# Nanobody mutations against an Ilyobacter SAM-dependent methyltransferase

The binder covers two helical stretches and a short loop on a SAM-dependent methyltransferase from Ilyobacter, a surface that mixes charged, polar and hydrophobic residues. The target sequence may be just one domain of the enzyme.

Target: MTEKEILEKTVAFLEELGKKAGNMMPGDQRKYLARYSIGSMESLRRFWKYKKKQLDDIKGGQCGRFGPKRKSSS

Starting nanobody: QVQLVESGGGLVQPGRSLRLSCAASGYILMFYNVAWYRQAPGKQRELVASISNDGSTNYADSVKGRFTISRDNGKNTVYLQMNSLKPEDTAVYYCNVPNGDYWGQGTQVTVSS

The two are predicted to dock like this:
Amino acid sequence: MTEKEILEKTVAFLEELGKKAGNMMPGDQRKYLARYSIGSMESLRRFWKYKKKQLDDIKGGQCGRFGPKRKSSS
Amino acid sequence: QVQLVESGGGLVQPGRSLRLSCAASGYILMFYNVAWYRQAPGKQRELVASISNDGSTNYADSVKGRFTISRDNGKNTVYLQMNSLKPEDTAVYYCNVPNGDYWGQGTQVTVSS
């Protein structure tokens, strides 16, 4: 499975979790999300945004012009 | 910080159309049921239309056949297409996530000749 395909499945999974949890009462919501090691809707939102950005960056055509990590000069 | 922002209101003649938008920041609308409400001067706020996170829709009888609620998850936005507008549609329109305290500031729609 490619990196793109893994990200697509991860984003889809997080979206399904959010749709199922979003309308739950807060106590039920916490219990549901805890089954997936997620502490809150805020944590889910942050994780979704992070993975969605990674996916969008791949789809946006990265021509290898991101800033590489550079060695510190000594 | 969660914000809902309504837009697309204005002054229009009877029989015309407007499309309202509800955009969210700091929140992912596709996770939630979203509803449009309206409030005319001196009246209680009333439900106009709702769309569930599974896509099911519901409408007040007064707007059935004229208004359509929809969502674009890619833009994190919910729309209210208002066709065949009547003077009685004049109100401030609000979008809301019913399960939470997330209300927008509202957008004025005025239907007048």

Every structure and effect described here is computed, not measured. Numbering runs sequentially along each chain, without an antibody scheme. Each design is built on and compared with the incumbent, the best design so far.

## Ile28 to Asp, Phe31 to Tyr

This CDR1 pair is worth a look because it impairs predicted binding. Neither the start nor the variant is placed reliably on the target, so contacts cannot explain the decline. The start remains the incumbent.

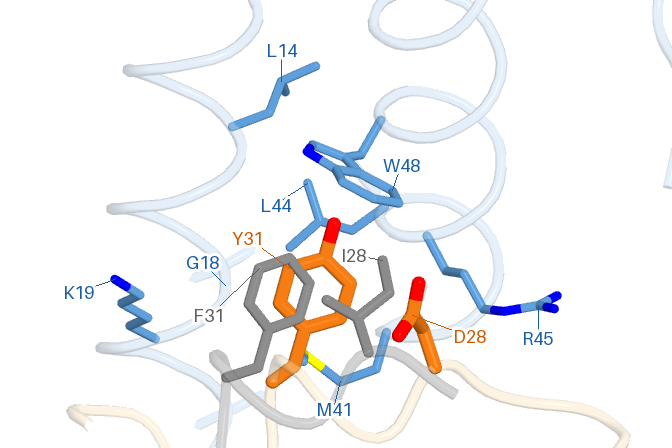
Ile28 to Asp and Phe31 to Tyr near target Met41, Arg45 and Trp48, with old side chains gray, new ones orange and target residues blue. These views use one predicted model apiece and draw its polar contacts as dashes; the description keeps to bonds found in a majority of the models.

## Gly26 to Asp

With Gly26 to Asp in CDR1, the modelled interaction is reinforced. A credible pose appears, in which Asp26 forms a backbone hydrogen bond to target Arg45 and a salt bridge with target Lys49. An acidic residue plausibly suits this basic patch, and the design becomes the incumbent.

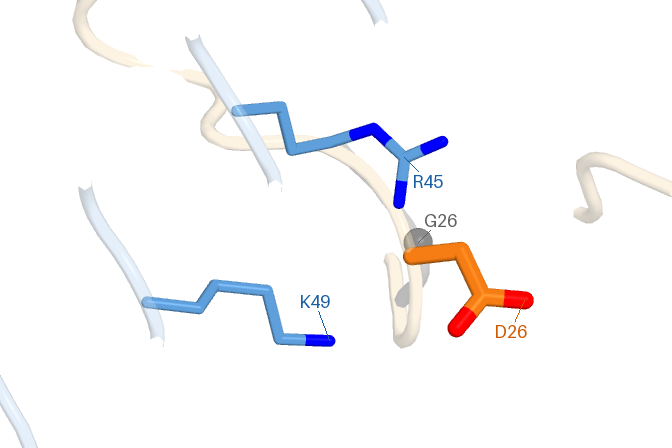
Gly26 to Asp with target Arg45 and Lys49.

## Asn53 to Gln

In silico, the Asn53 to Gln variant's affinity falls far below the incumbent's. Asn53, in CDR2, rests against target Lys19 and hydrogen bonds to its backbone and to target Asn23. Gln leaves the pose uncertain, perhaps because its extra methylene carries the amide past these partners. Asn53 stays.

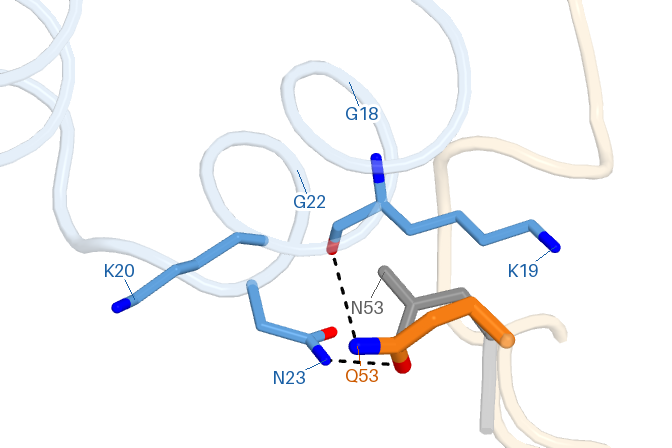
Asn53 to Gln with target Lys19 and Asn23.

## Asn33 to Gln

Predicted binding with Asn33 to Gln worsens. Asn33, in CDR1, hydrogen bonds to target Asn23, whereas the variant has no dependable placement. The chemistry is unchanged, so length is the likely problem. The mutation is dropped.

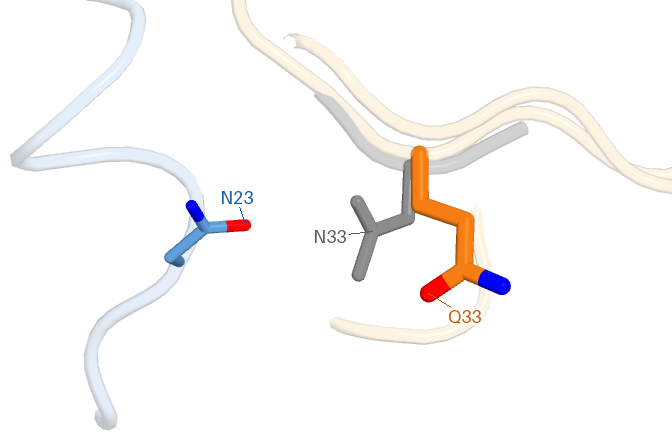
Asn33 to Gln with target Asn23.

## Tyr32 to Lys, Asn53 to Gln

After Tyr32 to Lys and Asn53 to Gln, computed binding moves sharply downward. Tyr32, in CDR1, lies against target Gly22 and Met41, and Asn53 bonds to target Lys19 and Asn23; the variant cannot be positioned reliably. Gln53 causes a large drop on its own, so the effect of Lys32 is unknown. Neither is kept.

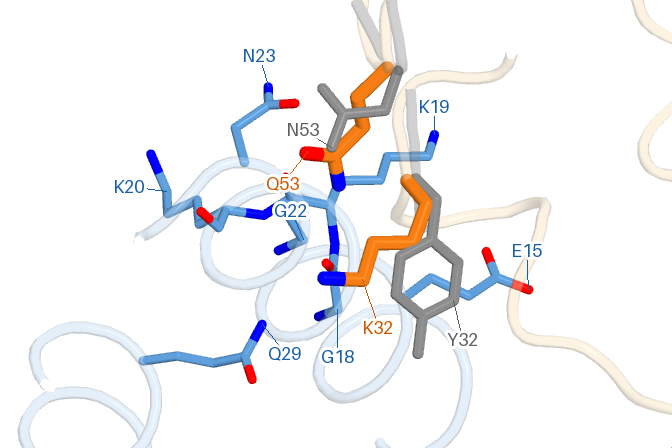
Tyr32 to Lys and Asn53 to Gln, laid onto the incumbent's pose, with target Lys19, Gly22 and Asn23.

## Asn99 to Tyr

Asn99 to Tyr in CDR3 merits attention because it improves predicted binding. Asn99 touches target Asn23 and hydrogen bonds to the backbone of target Gly22. Tyr99 instead lies against target Met24, Met25 and Pro26, whose nonpolar surfaces probably suit an aromatic ring.

Elsewhere, binder Asn33 gains packing and a backbone hydrogen bond with target Asn23. Binder Asn53 loses its bond to that residue, and binder Tyr27 loses contact with target Arg45. This is the new incumbent.

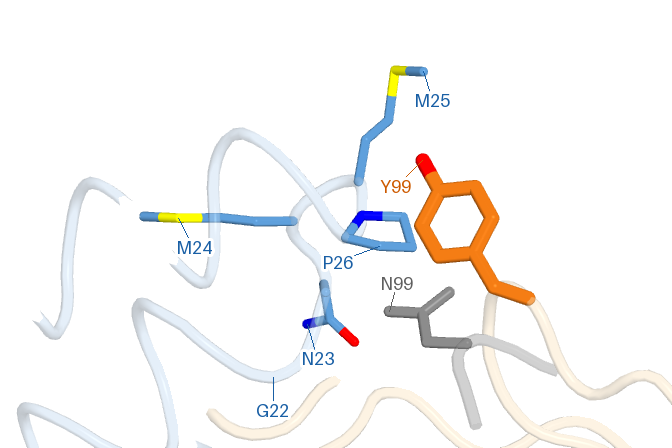
Asn99 to Tyr with target Gly22 through Pro26.

## Ile28 to Tyr, Asn33 to Ser

With Ile28 to Tyr and Asn33 to Ser, the modelled interaction is badly undermined. Ile28 sits against target Arg45 and Trp48, and Asn33 bonds to target Asn23, but the variant's pose is unresolved. Tyr may be too bulky or Ser too short; the pair does not separate these possibilities. Both are discarded.

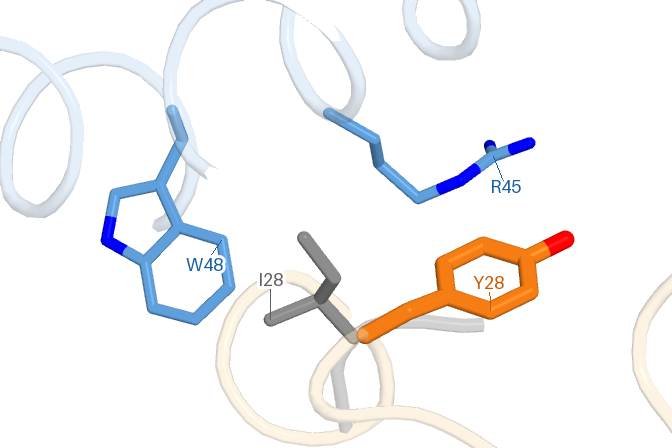
Ile28 to Tyr with target Arg45 and Trp48.

## Asn33 to Asp, Asn53 to Asp

In silico, affinity with Asn33 to Asp and Asn53 to Asp declines steeply relative to the incumbent. The two amides hydrogen bond to target Asn23 and the Lys19 backbone, respectively, and no trustworthy pose survives their replacement. Asp is similar in size but charged and unable to donate a side-chain hydrogen bond, which could matter at either position. Both asparagines stay.

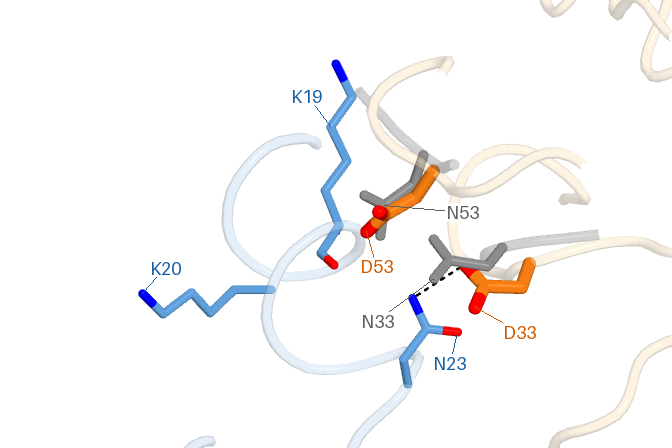
Asn33 to Asp and Asn53 to Asp with target Lys19, Lys20 and Asn23.

## Pro98 to Leu, Tyr99 to Leu

Predicted binding with Pro98 to Leu and Tyr99 to Leu worsens greatly. Pro98 contacts target Asn23 while Tyr99 covers target Met24 through Pro26, and the double variant has no settled pose. Hydrophobicity alone seems insufficient for this part of CDR3. The incumbent stands.

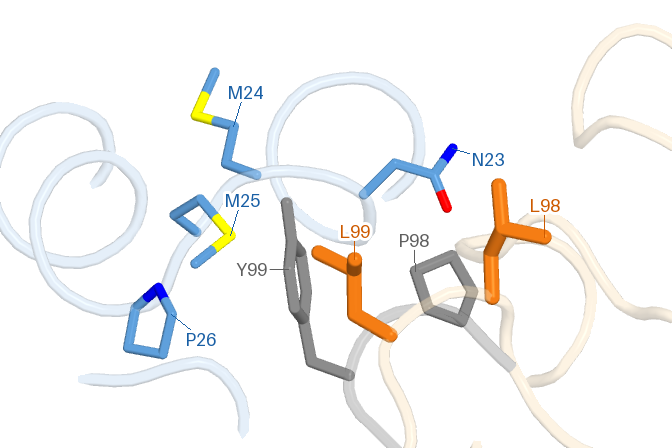
Pro98 to Leu and Tyr99 to Leu with target Asn23 through Pro26.

## Asn33 to Leu

After Asn33 to Leu, computed binding moves far downward. The pose built around Asn33's bonds to target Asn23 becomes unreliable. Leu has roughly the shape of Asn without its polar groups; together with the Gln result, this suggests that the site needs both an amide and the right reach. Asn33 is retained.

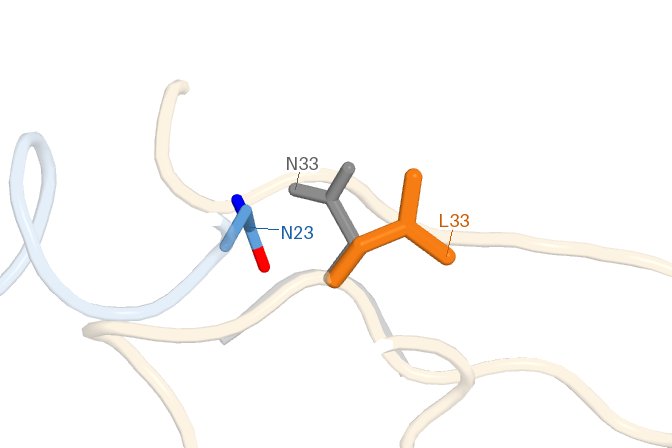
Asn33 to Leu, laid onto the incumbent's pose, with target Asn23.

## Phe31 to His, Tyr32 to Pro

This pair is of interest because it severely impairs predicted binding. Phe31 nestles against target Gly18, Met41, Leu44 and Trp48, and Tyr32 against target Gly22. The variant's placement is uncertain. His is smaller and more polar than Phe, and Pro constrains the backbone, so either could be responsible. Neither is carried forward.

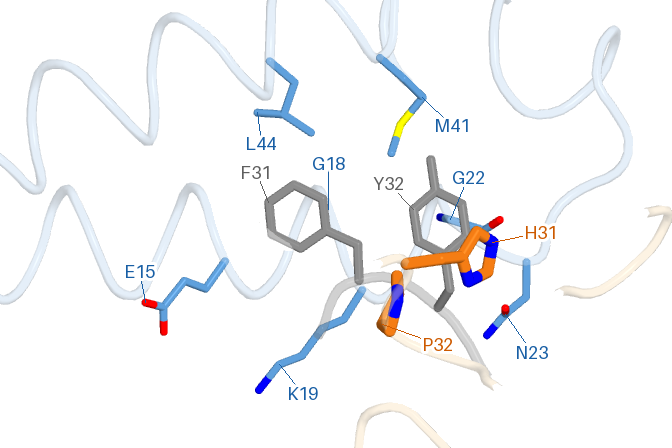
Phe31 to His and Tyr32 to Pro, laid onto the incumbent's pose, with target Gly18, Gly22, Met41 and Leu44.

## Pro98 to Leu

With Pro98 to Leu alone, the modelled interaction is undermined. Both residues contact target Asn23, so the contacts do not explain the loss; proline may help shape CDR3. The drop is smaller than with both leucines, suggesting that Leu99 adds its own cost in that pair. Pro98 stays.

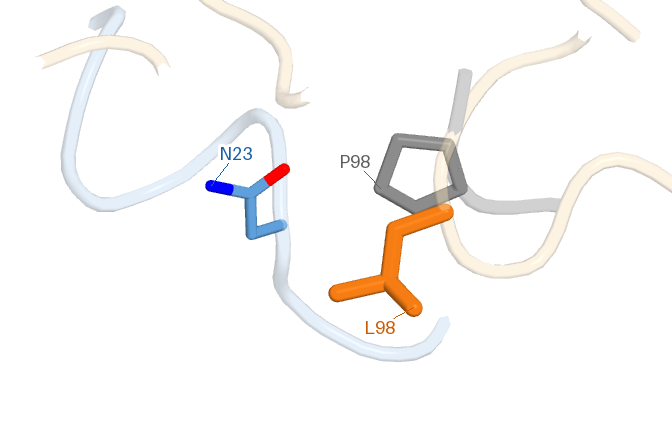
Pro98 to Leu with target Asn23.

## Met30 to Ala, Phe31 to Trp

In silico, affinity with Met30 to Ala and Phe31 to Trp improves over the incumbent. Met30 lies against target Glu15 and Trp48, whereas Ala30 only grazes target Lys19. Trp31 keeps the contacts of Phe31 with target Gly18, Met41, Leu44 and Trp48, and adds Glu15, Lys19 and Arg45. The larger ring appears to span the two helices more fully, though this design alone cannot divide the credit. Both mutations enter the incumbent.

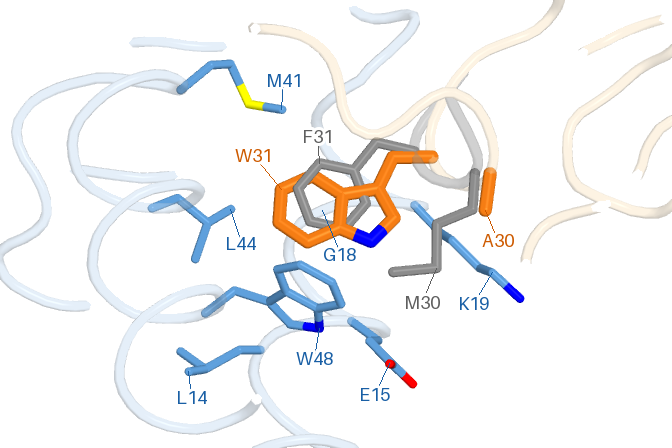
Met30 to Ala and Phe31 to Trp with target Glu15, Gly18, Lys19, Met41, Leu44 and Trp48.

## Trp31 to Phe

Predicted binding with Trp31 to Phe worsens markedly. Phe still reaches target Glu15, Gly18, Met41 and Trp48, but loses Lys19, Leu44 and Arg45. Because Ala30 is unchanged, this isolates a large contribution from Trp31 in this background, probably through its broader surface. Trp31 is kept.

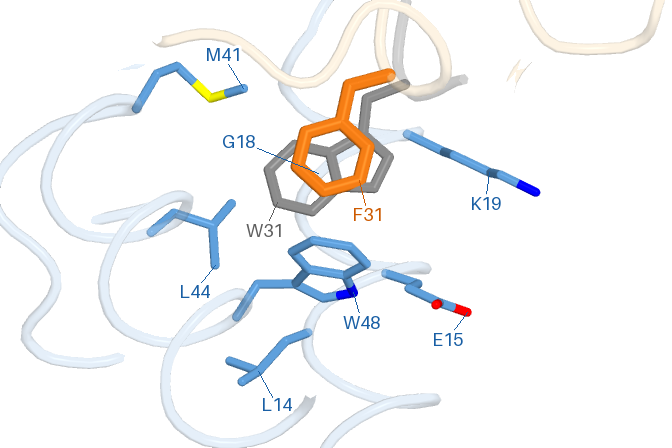
Trp31 to Phe with target Lys19, Met41, Leu44 and Trp48.

## Asp26 to Gln, Tyr32 to Val

After Asp26 to Gln and Tyr32 to Val, computed binding moves steeply downward. In the incumbent, Asp26 makes only its backbone hydrogen bond to target Arg45, and Tyr32 contacts target Gly22 and Met41. The variant lacks a credible pose. Losing the negative charge or the ring could account for this, and both mutations are dropped.

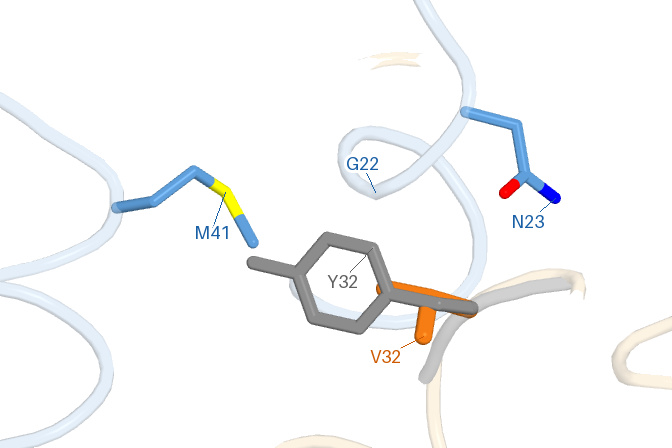
Tyr32 to Val, laid onto the incumbent's pose, with target Gly22, Asn23 and Met41.

## Tyr99 to Asp

Tyr99 to Asp is worth a look because it greatly impairs predicted binding. Where Tyr99 covers target Met24, Met25 and Pro26, Asp only brushes Gly22, Met24 and Gln29. Binder Pro98 also loses contact with target Asn23. A short, charged side chain seems poorly matched to this nonpolar patch, and Tyr99 stays.

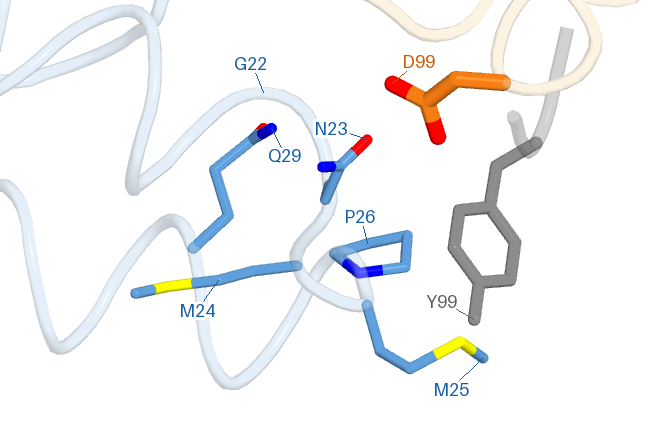
Tyr99 to Asp with target Gly22 through Pro26 and Gln29.

## What this target wants from a binder

The best design carries Gly26 to Asp, Met30 to Ala, Phe31 to Trp and Asn99 to Tyr. Its predicted binding is far better than the start's, although the interface is modelled with only moderate confidence.

Best design: QVQLVESGGGLVQPGRSLRLSCAASDYILAWYNVAWYRQAPGKQRELVASISNDGSTNYADSVKGRFTISRDNGKNTVYLQMNSLKPEDTAVYYCNVPYGDYWGQGTQVTVSS

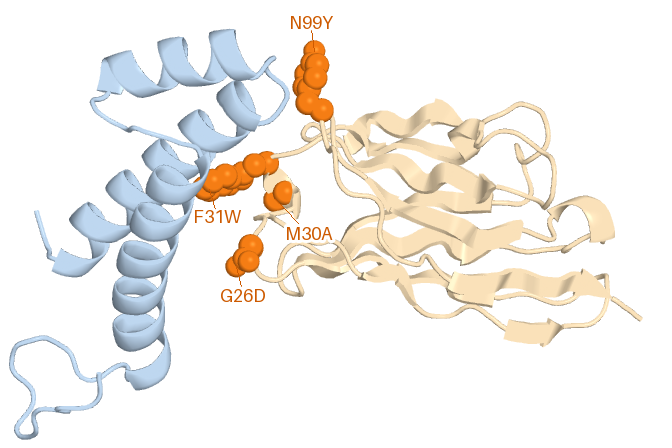
The final complex, with the target pale blue, the binder pale orange and side chains that differ from the start as orange spheres.

The predictions favor large aromatics at two binder positions: Trp31 between the target's helices, and Tyr99 over target Met24 through Pro26. They also favor short, neutral amides, with Asn33 bonding to target Asn23 and Asn53 to the target Lys19 backbone. Asp26 is preferred to Gly near target Arg45, and Pro98 to Leu beside target Asn23.

Ile28, against target Arg45 and Trp48, and Tyr32, against target Gly22 and Met41, complete the interface. Like position 30, they change only in pairs, so their individual requirements remain open. The predictions argue against lengthening either asparagine, making position 33 hydrophobic, charging both asparagines together, shrinking the ring at 31 or placing an acid at 99.